# Editing a minibinder against an ESX-1 secretion-associated protein

The target is an ESX-1 secretion-associated protein from Streptosporangiaceae.

Target sequence: MGQDIHVTSKTIADIQRNLREYVIPGLERLKTSVDSTDVPFPGFGTLGVVLIGKYDGIRDDVRAHATEAIDTIEKWIDALETVKKNWRAAEDASTVVYQ

Starting binder: DLKFFLLRFLYSMKRSTKDRFSDFIKDGKKEVDDGDDGDGDDDDDDDEKKAAKKLLKQFEDKIEKIIDVIDEIIEIVKKLL

Modelled complex:
Amino acid sequence: MGQDIHVTSKTIADIQRNLREYVIPGLERLKTSVDSTDVPFPGFGTLGVVLIGKYDGIRDDVRAHATEAIDTIEKWIDALETVKKNWRAAEDASTVVYQ
Amino acid sequence: DLKFFLLRFLYSMKRSTKDRFSDFIKDGKKEVDDGDDGDGDDDDDDDEKKAAKKLLKQFEDKIEKIIDVIDEIIEIVKKLL
Repeated sequence: MGQDIHVTSKTIADIQRNLREYVIPGLERLKTSVDSTDVPFPGFGTLGVVLIGKYDGIRDDVRAHATEAIDTIEKWIDALETVKKNWRAAEDASTVVYQ
Repeated sequence: DLKFFLLRFLYSMKRSTKDRFSDFIKDGKKEVDDGDDGDGDDDDDDDEKKAAKKLLKQFEDKIEKIIDVIDEIIEIVKKLL
């Protein structure tokens, strides 16, 4: 009676959980990996400073893209909350009006 | 379509990252070569060139680590969404 309705809402909740527990932590791991690729300061004169500066710029962009993705996914999780509530309301209405 | 949008975004980020790092390595090698007098009458220049080549190799190794993590995330999205 309520089992099919809960499975539908559970599917949305499962998607939210996969985003929170697997996709976002993967993107956080990307940011951590970028931080762990720091190359120790130059004892390499002028050429080393130029190379490290360019390298750091690219790393900054990767980090920014990962952050943008996380922010976007968090907005999707919030939107899915609304969809989940609408599904639950429809499921509850179908149960009450069960014809 | 969350899966399709995420995969498109992740593949775009991977391609952009690979292209930018490839250009960085190419430019870095060019700057090392431009510093080469070809005469070598100063051994300190050879040591700096050698250190710069080691630095570029370190960058390549760390770049690959970053790309590998992007690939991991792509696989997570393919499997879980």

All structures and binding outcomes here are computed predictions, not measurements.

## Round 1: T17S, V69L, L80V

Binder T17 touches target V62, binder V69 meets target L30, and binder L80 contacts target N18 and Y22. Together the edits are predicted to be harmless, but bring no gain and are dropped. Serine only grazes target V62, leucine adds target R29, and valine preserves both contacts and a backbone hydrogen bond to N18.

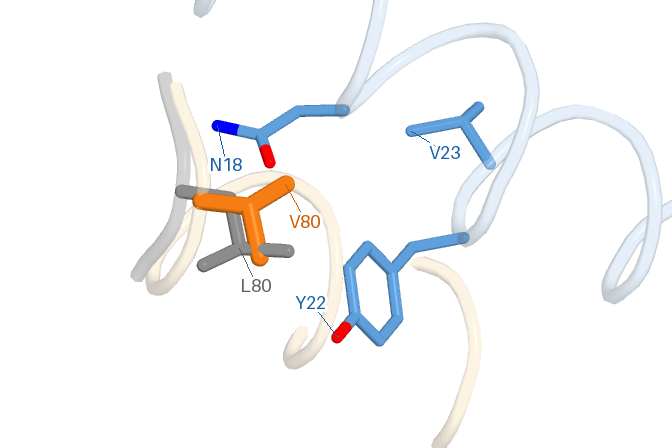
L80V beside target N18, Y22 and V23, with the old side chain gray, the new one orange and the target blue. Each close-up shows one of several predicted models, with close polar atoms joined by dashes; only those that persist from model to model count as bonds in the text.

## Round 2: R20E, F24H

Binder R20 lies against target I58 and forms a salt bridge with target D61, while binder F24 covers target L51, K54, Y55 and I58. The edited design is predicted to bind worse and is discarded. No reliable pose emerges, but glutamate could repel D61, and histidine may be too polar for this largely hydrophobic patch.

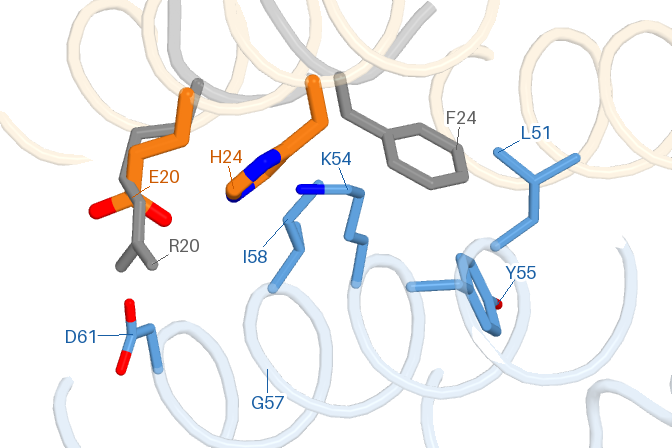
R20E and F24H with target L51, K54, Y55, I58 and D61.

## Round 3: F9A, F24E

Binder F9 rests on target A69, and binder F24 spans the patch around target Y55. The predicted effect is negative, so both phenylalanines stay. Alanine makes no lasting contact and glutamate retains only target K54, suggesting a loss of useful hydrophobic surface.

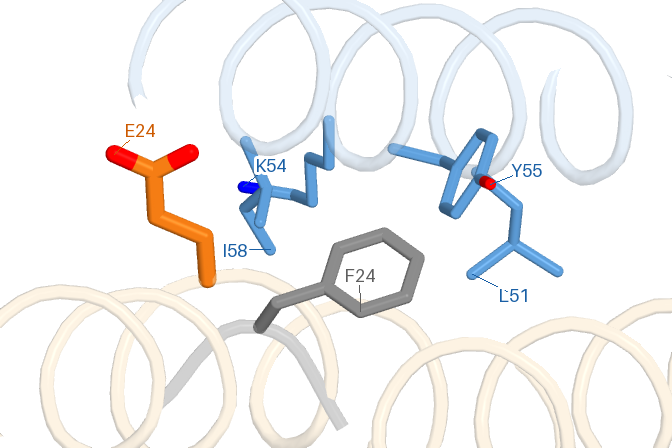
F24E near target L51, K54, Y55 and I58.

## Round 4: F9A, F21L, L81V

Binder F9 contacts target A69, binder F21 meets target Y55 and I58, and binder L81 touches target L19. This variant ranks lower and is set aside. None of the smaller replacements holds a contact, probably because they fall short of the target.

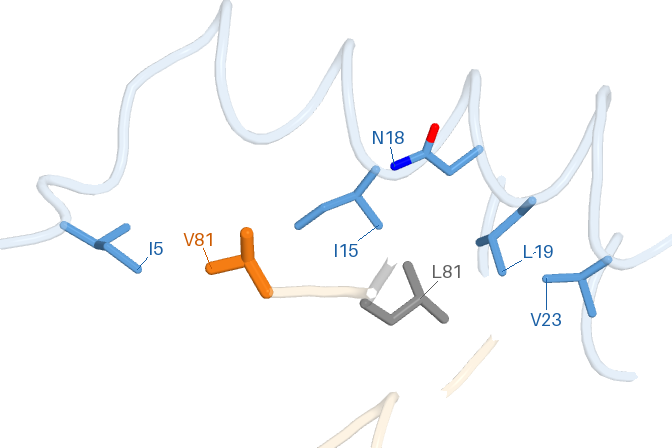
L81V with target I15, N18, L19 and V23.

## Round 5: K53R

Binder K53 has no persistent partner on the target. With arginine, the design is predicted to bind better and becomes the best design so far. Arginine has no partner either, so the contacts do not explain the gain.

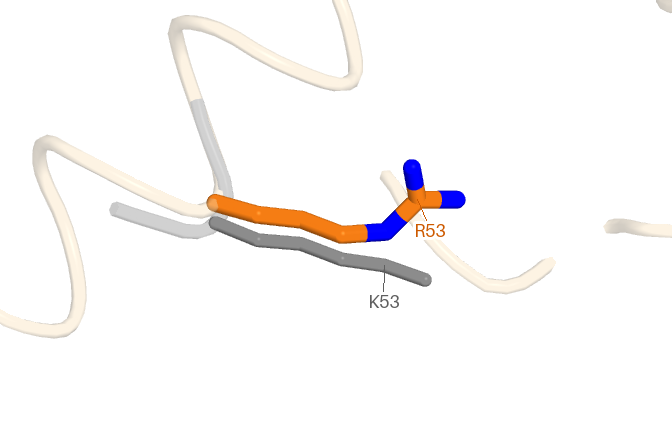
K53R, with no target residue close enough to draw.

## Round 6: F21K, L55P, L80V

Binder F21 lies against target Y55 and I58, binder L55 only brushes target V39, P40, P42 and G48, and binder L80 meets target N18 and Y22. The combination is predicted to be harmful and is dropped. Lysine loses the ring's contacts, while valine keeps those of L80. Proline reaches target F44, but lacks a backbone NH and may distort the binder's second helix.

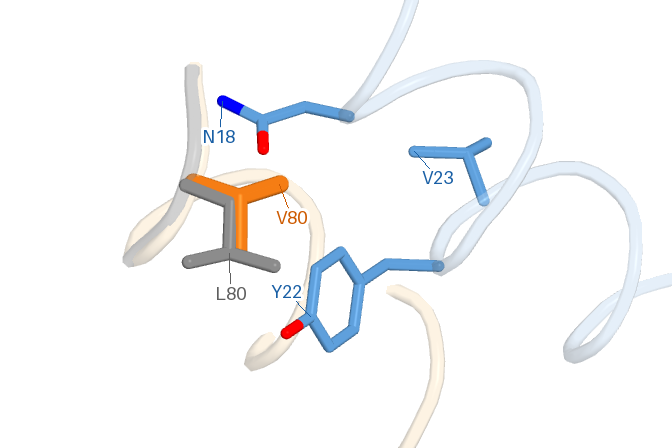
L80V alongside target N18, Y22 and V23.

## Round 7: F21R, F59S, I73L

Binder F21 and F59 share target Y55, with F59 also covering target V39, L51 and I52. Binder I73 sits against target G26, L27 and L30. Predicted binding is weaker, and the edits are rejected. Arginine merely skims target I58, serine keeps only Y55, and leucine loses L30. Thinner hydrophobic packing is the likely cause.

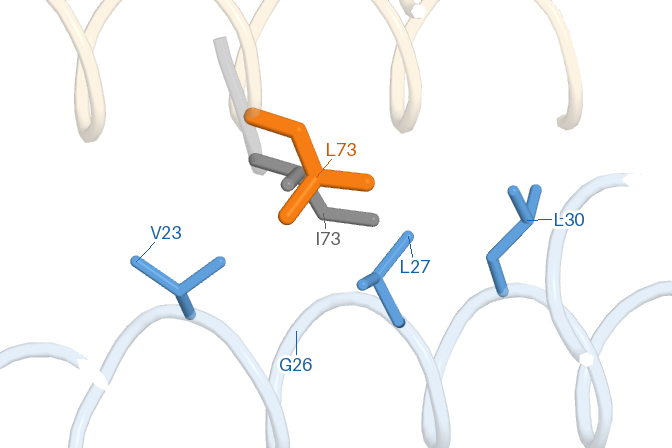
I73L near target V23, G26, L27 and L30.

## Round 8: F9Y, T17L, I66S

Binder F9 touches target H65 and A69, binder T17 meets target V62, and binder I66 contacts target V34, T37 and R59. The result ranks higher, and all three edits carry forward. Tyrosine retains A69 and hydrogen-bonds to the backbone of H65, leucine offers V62 a more hydrophobic partner, and serine hydrogen-bonds to target S33. Any of these could contribute.

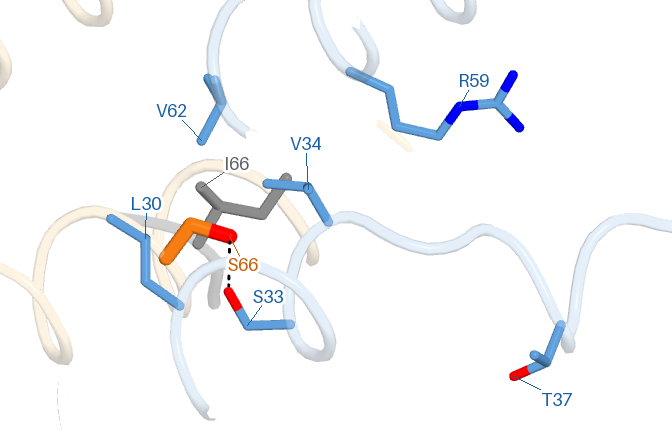
I66S among target L30, S33, V34, T37 and R59.

## Round 9: S66A, L80V

Binder S66 hydrogen-bonds to target S33, and binder L80 contacts target N18 and Y22. The new design is predicted to bind more tightly, so both edits are kept. Alanine lightly touches target L30, S33 and V34, while valine holds N18 but loses Y22. These contacts do not explain the gain, although alanine's preference for helices might help.

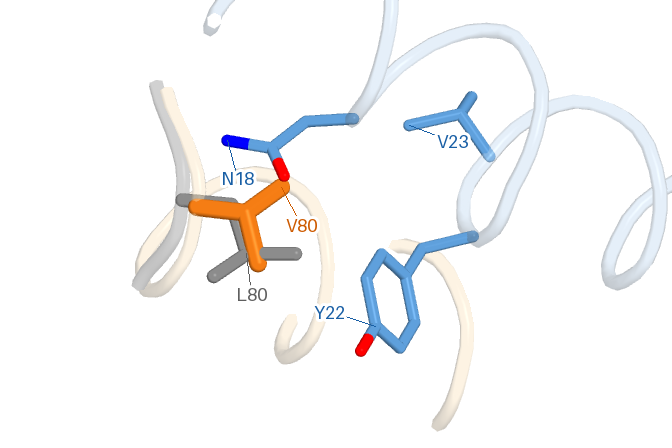
L80V next to target N18, Y22 and V23.

## Round 10: M13F, L55V, I63V

Binder M13 contacts target L30 and H65, binder L55 now meets target F44, G48 and I52, and binder I63 touches target Y55 and I58. The predicted effect is negative, leaving the best design so far unchanged. Phenylalanine adds target V62, but both valines make only glancing contact. Lost reach at position 55 is one possible cause.

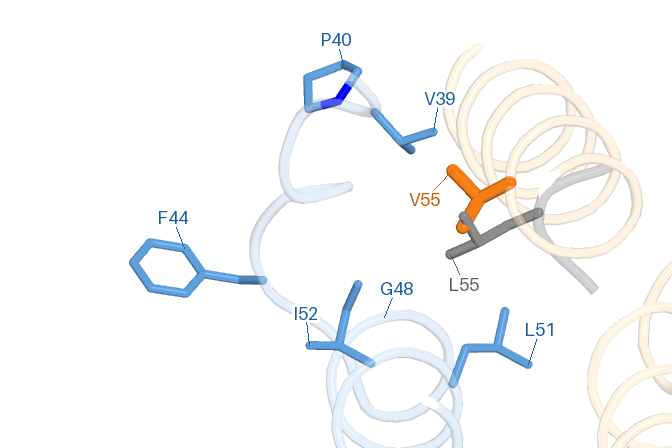
L55V with target V39, F44, G48 and I52.

## Round 11: R20L, F24R, L56Q

Binder R20 pairs with target D61, binder F24 lies over target K54, Y55 and I58, and binder L56 touches target L51. This design is predicted to bind far worse and is discarded. Its pose is too uncertain to interpret. Plausibly, leucine forfeits the salt bridge, while arginine and glutamine put polar groups against hydrophobic surface.

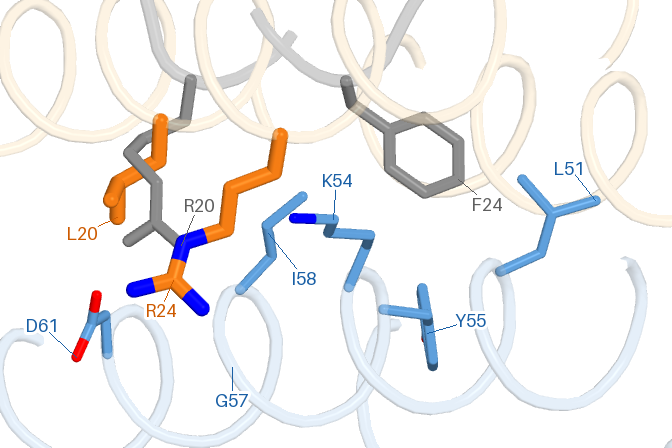
R20L and F24R with target L51, K54, Y55, I58 and D61.

## Round 12: R20K, L55D, I70V

Binder R20 engages target I58 and D61, binder L55 meets target F44, G48 and I52, and binder I70 rests on target L30. The variant ranks much lower and is dropped. Lysine and valine preserve their predecessors' contacts, whereas aspartate lies against target G43 and F44. A charge in these nonpolar surroundings is the likeliest problem, though it is not tested alone.

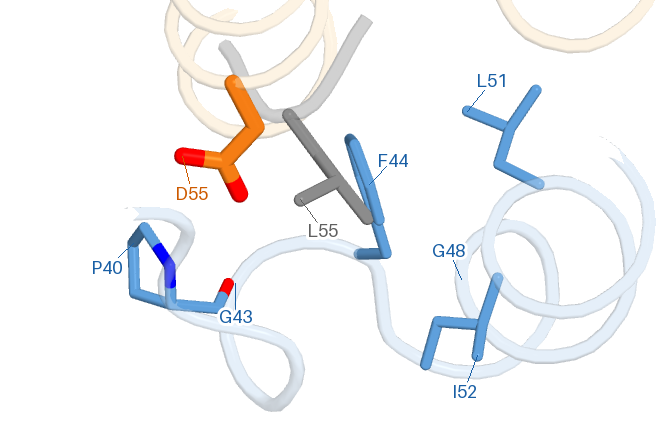
L55D near target G43, F44, G48 and I52.

## Round 13: S16R, I63V

Binder S16 makes no lasting contact, and binder I63 touches target Y55 and I58. The pair is predicted to be helpful and joins the best design so far. Arginine lies along target D61 and H65 and forms a salt bridge with D61, while valine only brushes Y55. The new charge pairing may contribute, although the edits' effects cannot be separated.

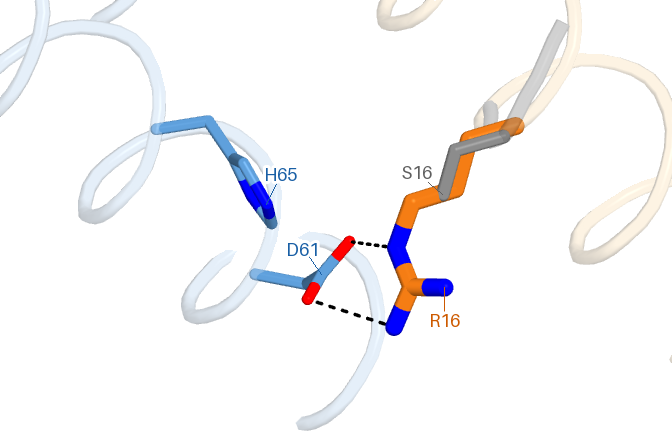
S16R with target D61 and H65.

## Round 14: V69T

Binder V69 contacts target R29 and L30. Threonine is predicted to be harmless, but without a gain valine stays. Both contacts survive, probably because the two side chains have similar shapes.

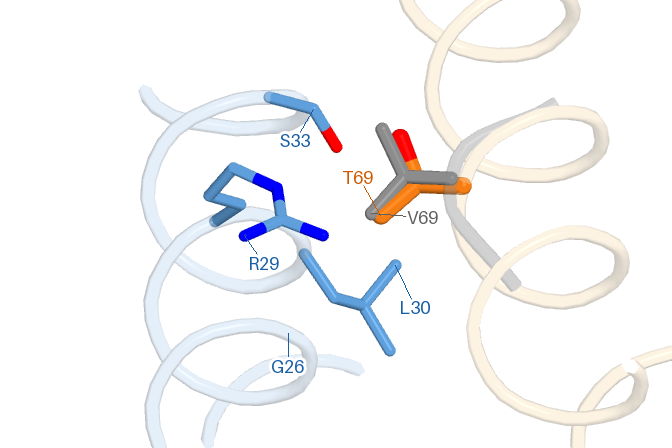
V69T beside target G26, R29, L30 and S33.

## Round 15: A51K

Binder A51 just grazes target F44. With lysine, the design is predicted to bind more weakly, so alanine remains. Lysine finds no stable partner, and a long, charged side chain may be ill suited to this nonpolar target loop.

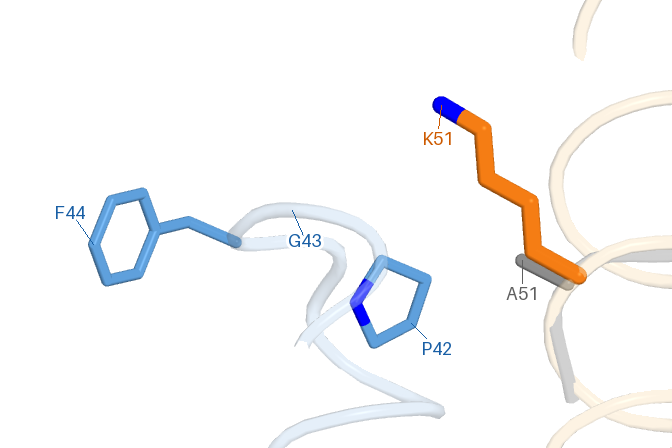
A51K near target P42, G43 and F44.

## Round 16: M13G, A52S, V80M

Binder M13 meets target L30 and H65, binder A52 touches target L47, and binder V80 contacts target N18. The predicted effect is strongly negative, and none of the edits is kept. Glycine loses both contacts and may destabilize the binder's first helix. Serine retains L47, while methionine adds target L19 but loses the backbone hydrogen bond to N18.

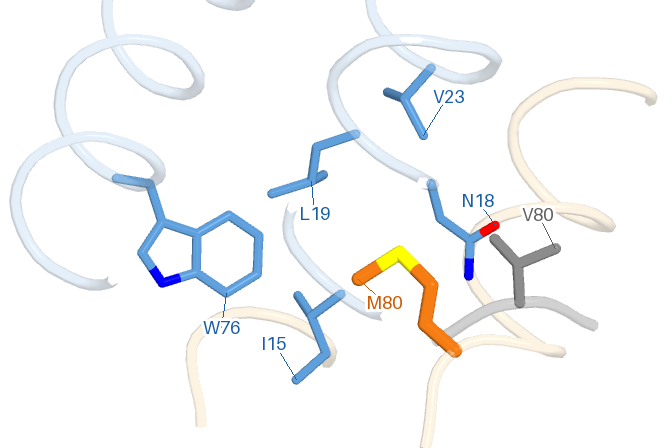
V80M with target I15, N18, L19 and W76.

## Round 17: L2M, D19R

Binder L2 leans on target W76, and binder D19 has no regular partner. The design ranks about the same and is not adopted. Methionine keeps W76 and adds target L80, while arginine stays unpaired. Position 2 seems to accept either hydrophobic side chain.

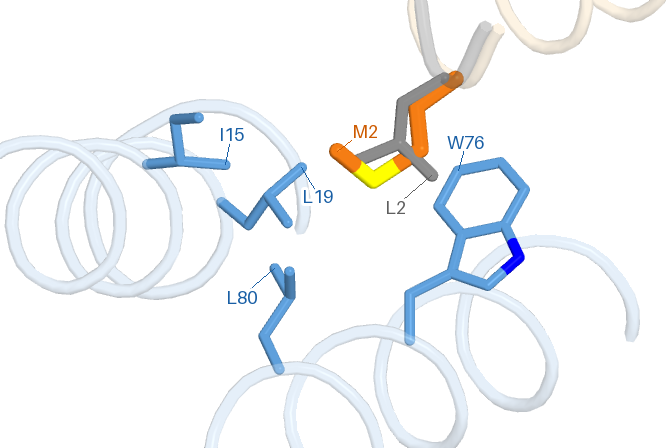
L2M beside target I15, L19, W76 and L80.

## Round 18: A52G, F59L

Binder A52 touches target L47, and binder F59 covers target V39, I52 and Y55. These edits are predicted to be harmful and are dropped. Glycine hardly reaches L47, and leucine keeps only Y55. As with F59S, the replacement seems too small to span the ring's patch.

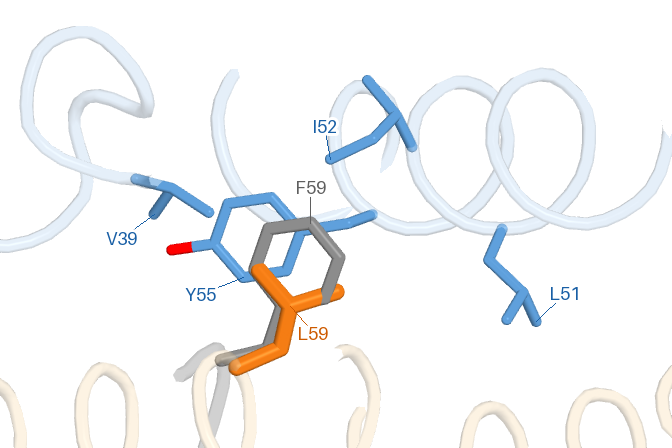
F59L with target V39, L51, I52 and Y55.

## The resulting design

The best design overall comes from round 13 and carries F9Y, S16R, T17L, K53R, I63V, I66A and L80V. It ranks far higher than the start, with a confidently predicted interface.

Final binder: DLKFFLLRYLYSMKRRLKDRFSDFIKDGKKEVDDGDDGDGDDDDDDDEKKAARKLLKQFEDKVEKAIDVIDEIIEIVKKVL

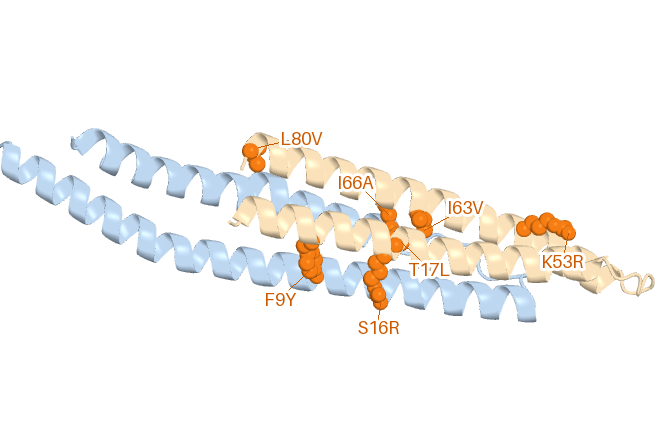
The final complex, with the target pale blue, the binder pale orange and side chains that differ from the start as orange spheres.

## What this target wants from a binder

The predictions favor two helices presenting a long hydrophobic face. Aromatic binder F24 and F59 cover the target patch around L51, I52, Y55 and I58, supported by leucines at binder positions 55 and 56. Binder M13, I70 and I73 meet the region around target L27 and L30, while binder L2 and L6 cover target W76. Binder F21 also seems worth keeping: it is not among the final contacts, but every design replacing it ranks lower.

Polar groups are favored where they find partners. Binder R16 and R20 pair with target D61, binder E72 with target R29, and binder K62 with target D38. Binder Y9 combines ring packing with hydrogen bonds to target H65 and E68. Small nonpolar residues suit binder positions 51, 52, 66 and 80.

The predictions disfavor shrinking the binder's aromatics, removing the positive charge at its position 20, placing charges at its positions 21, 24, 51 or 55, and putting glycine or proline in its helices. Most of these lessons come from combined edits, so each position's share remains uncertain.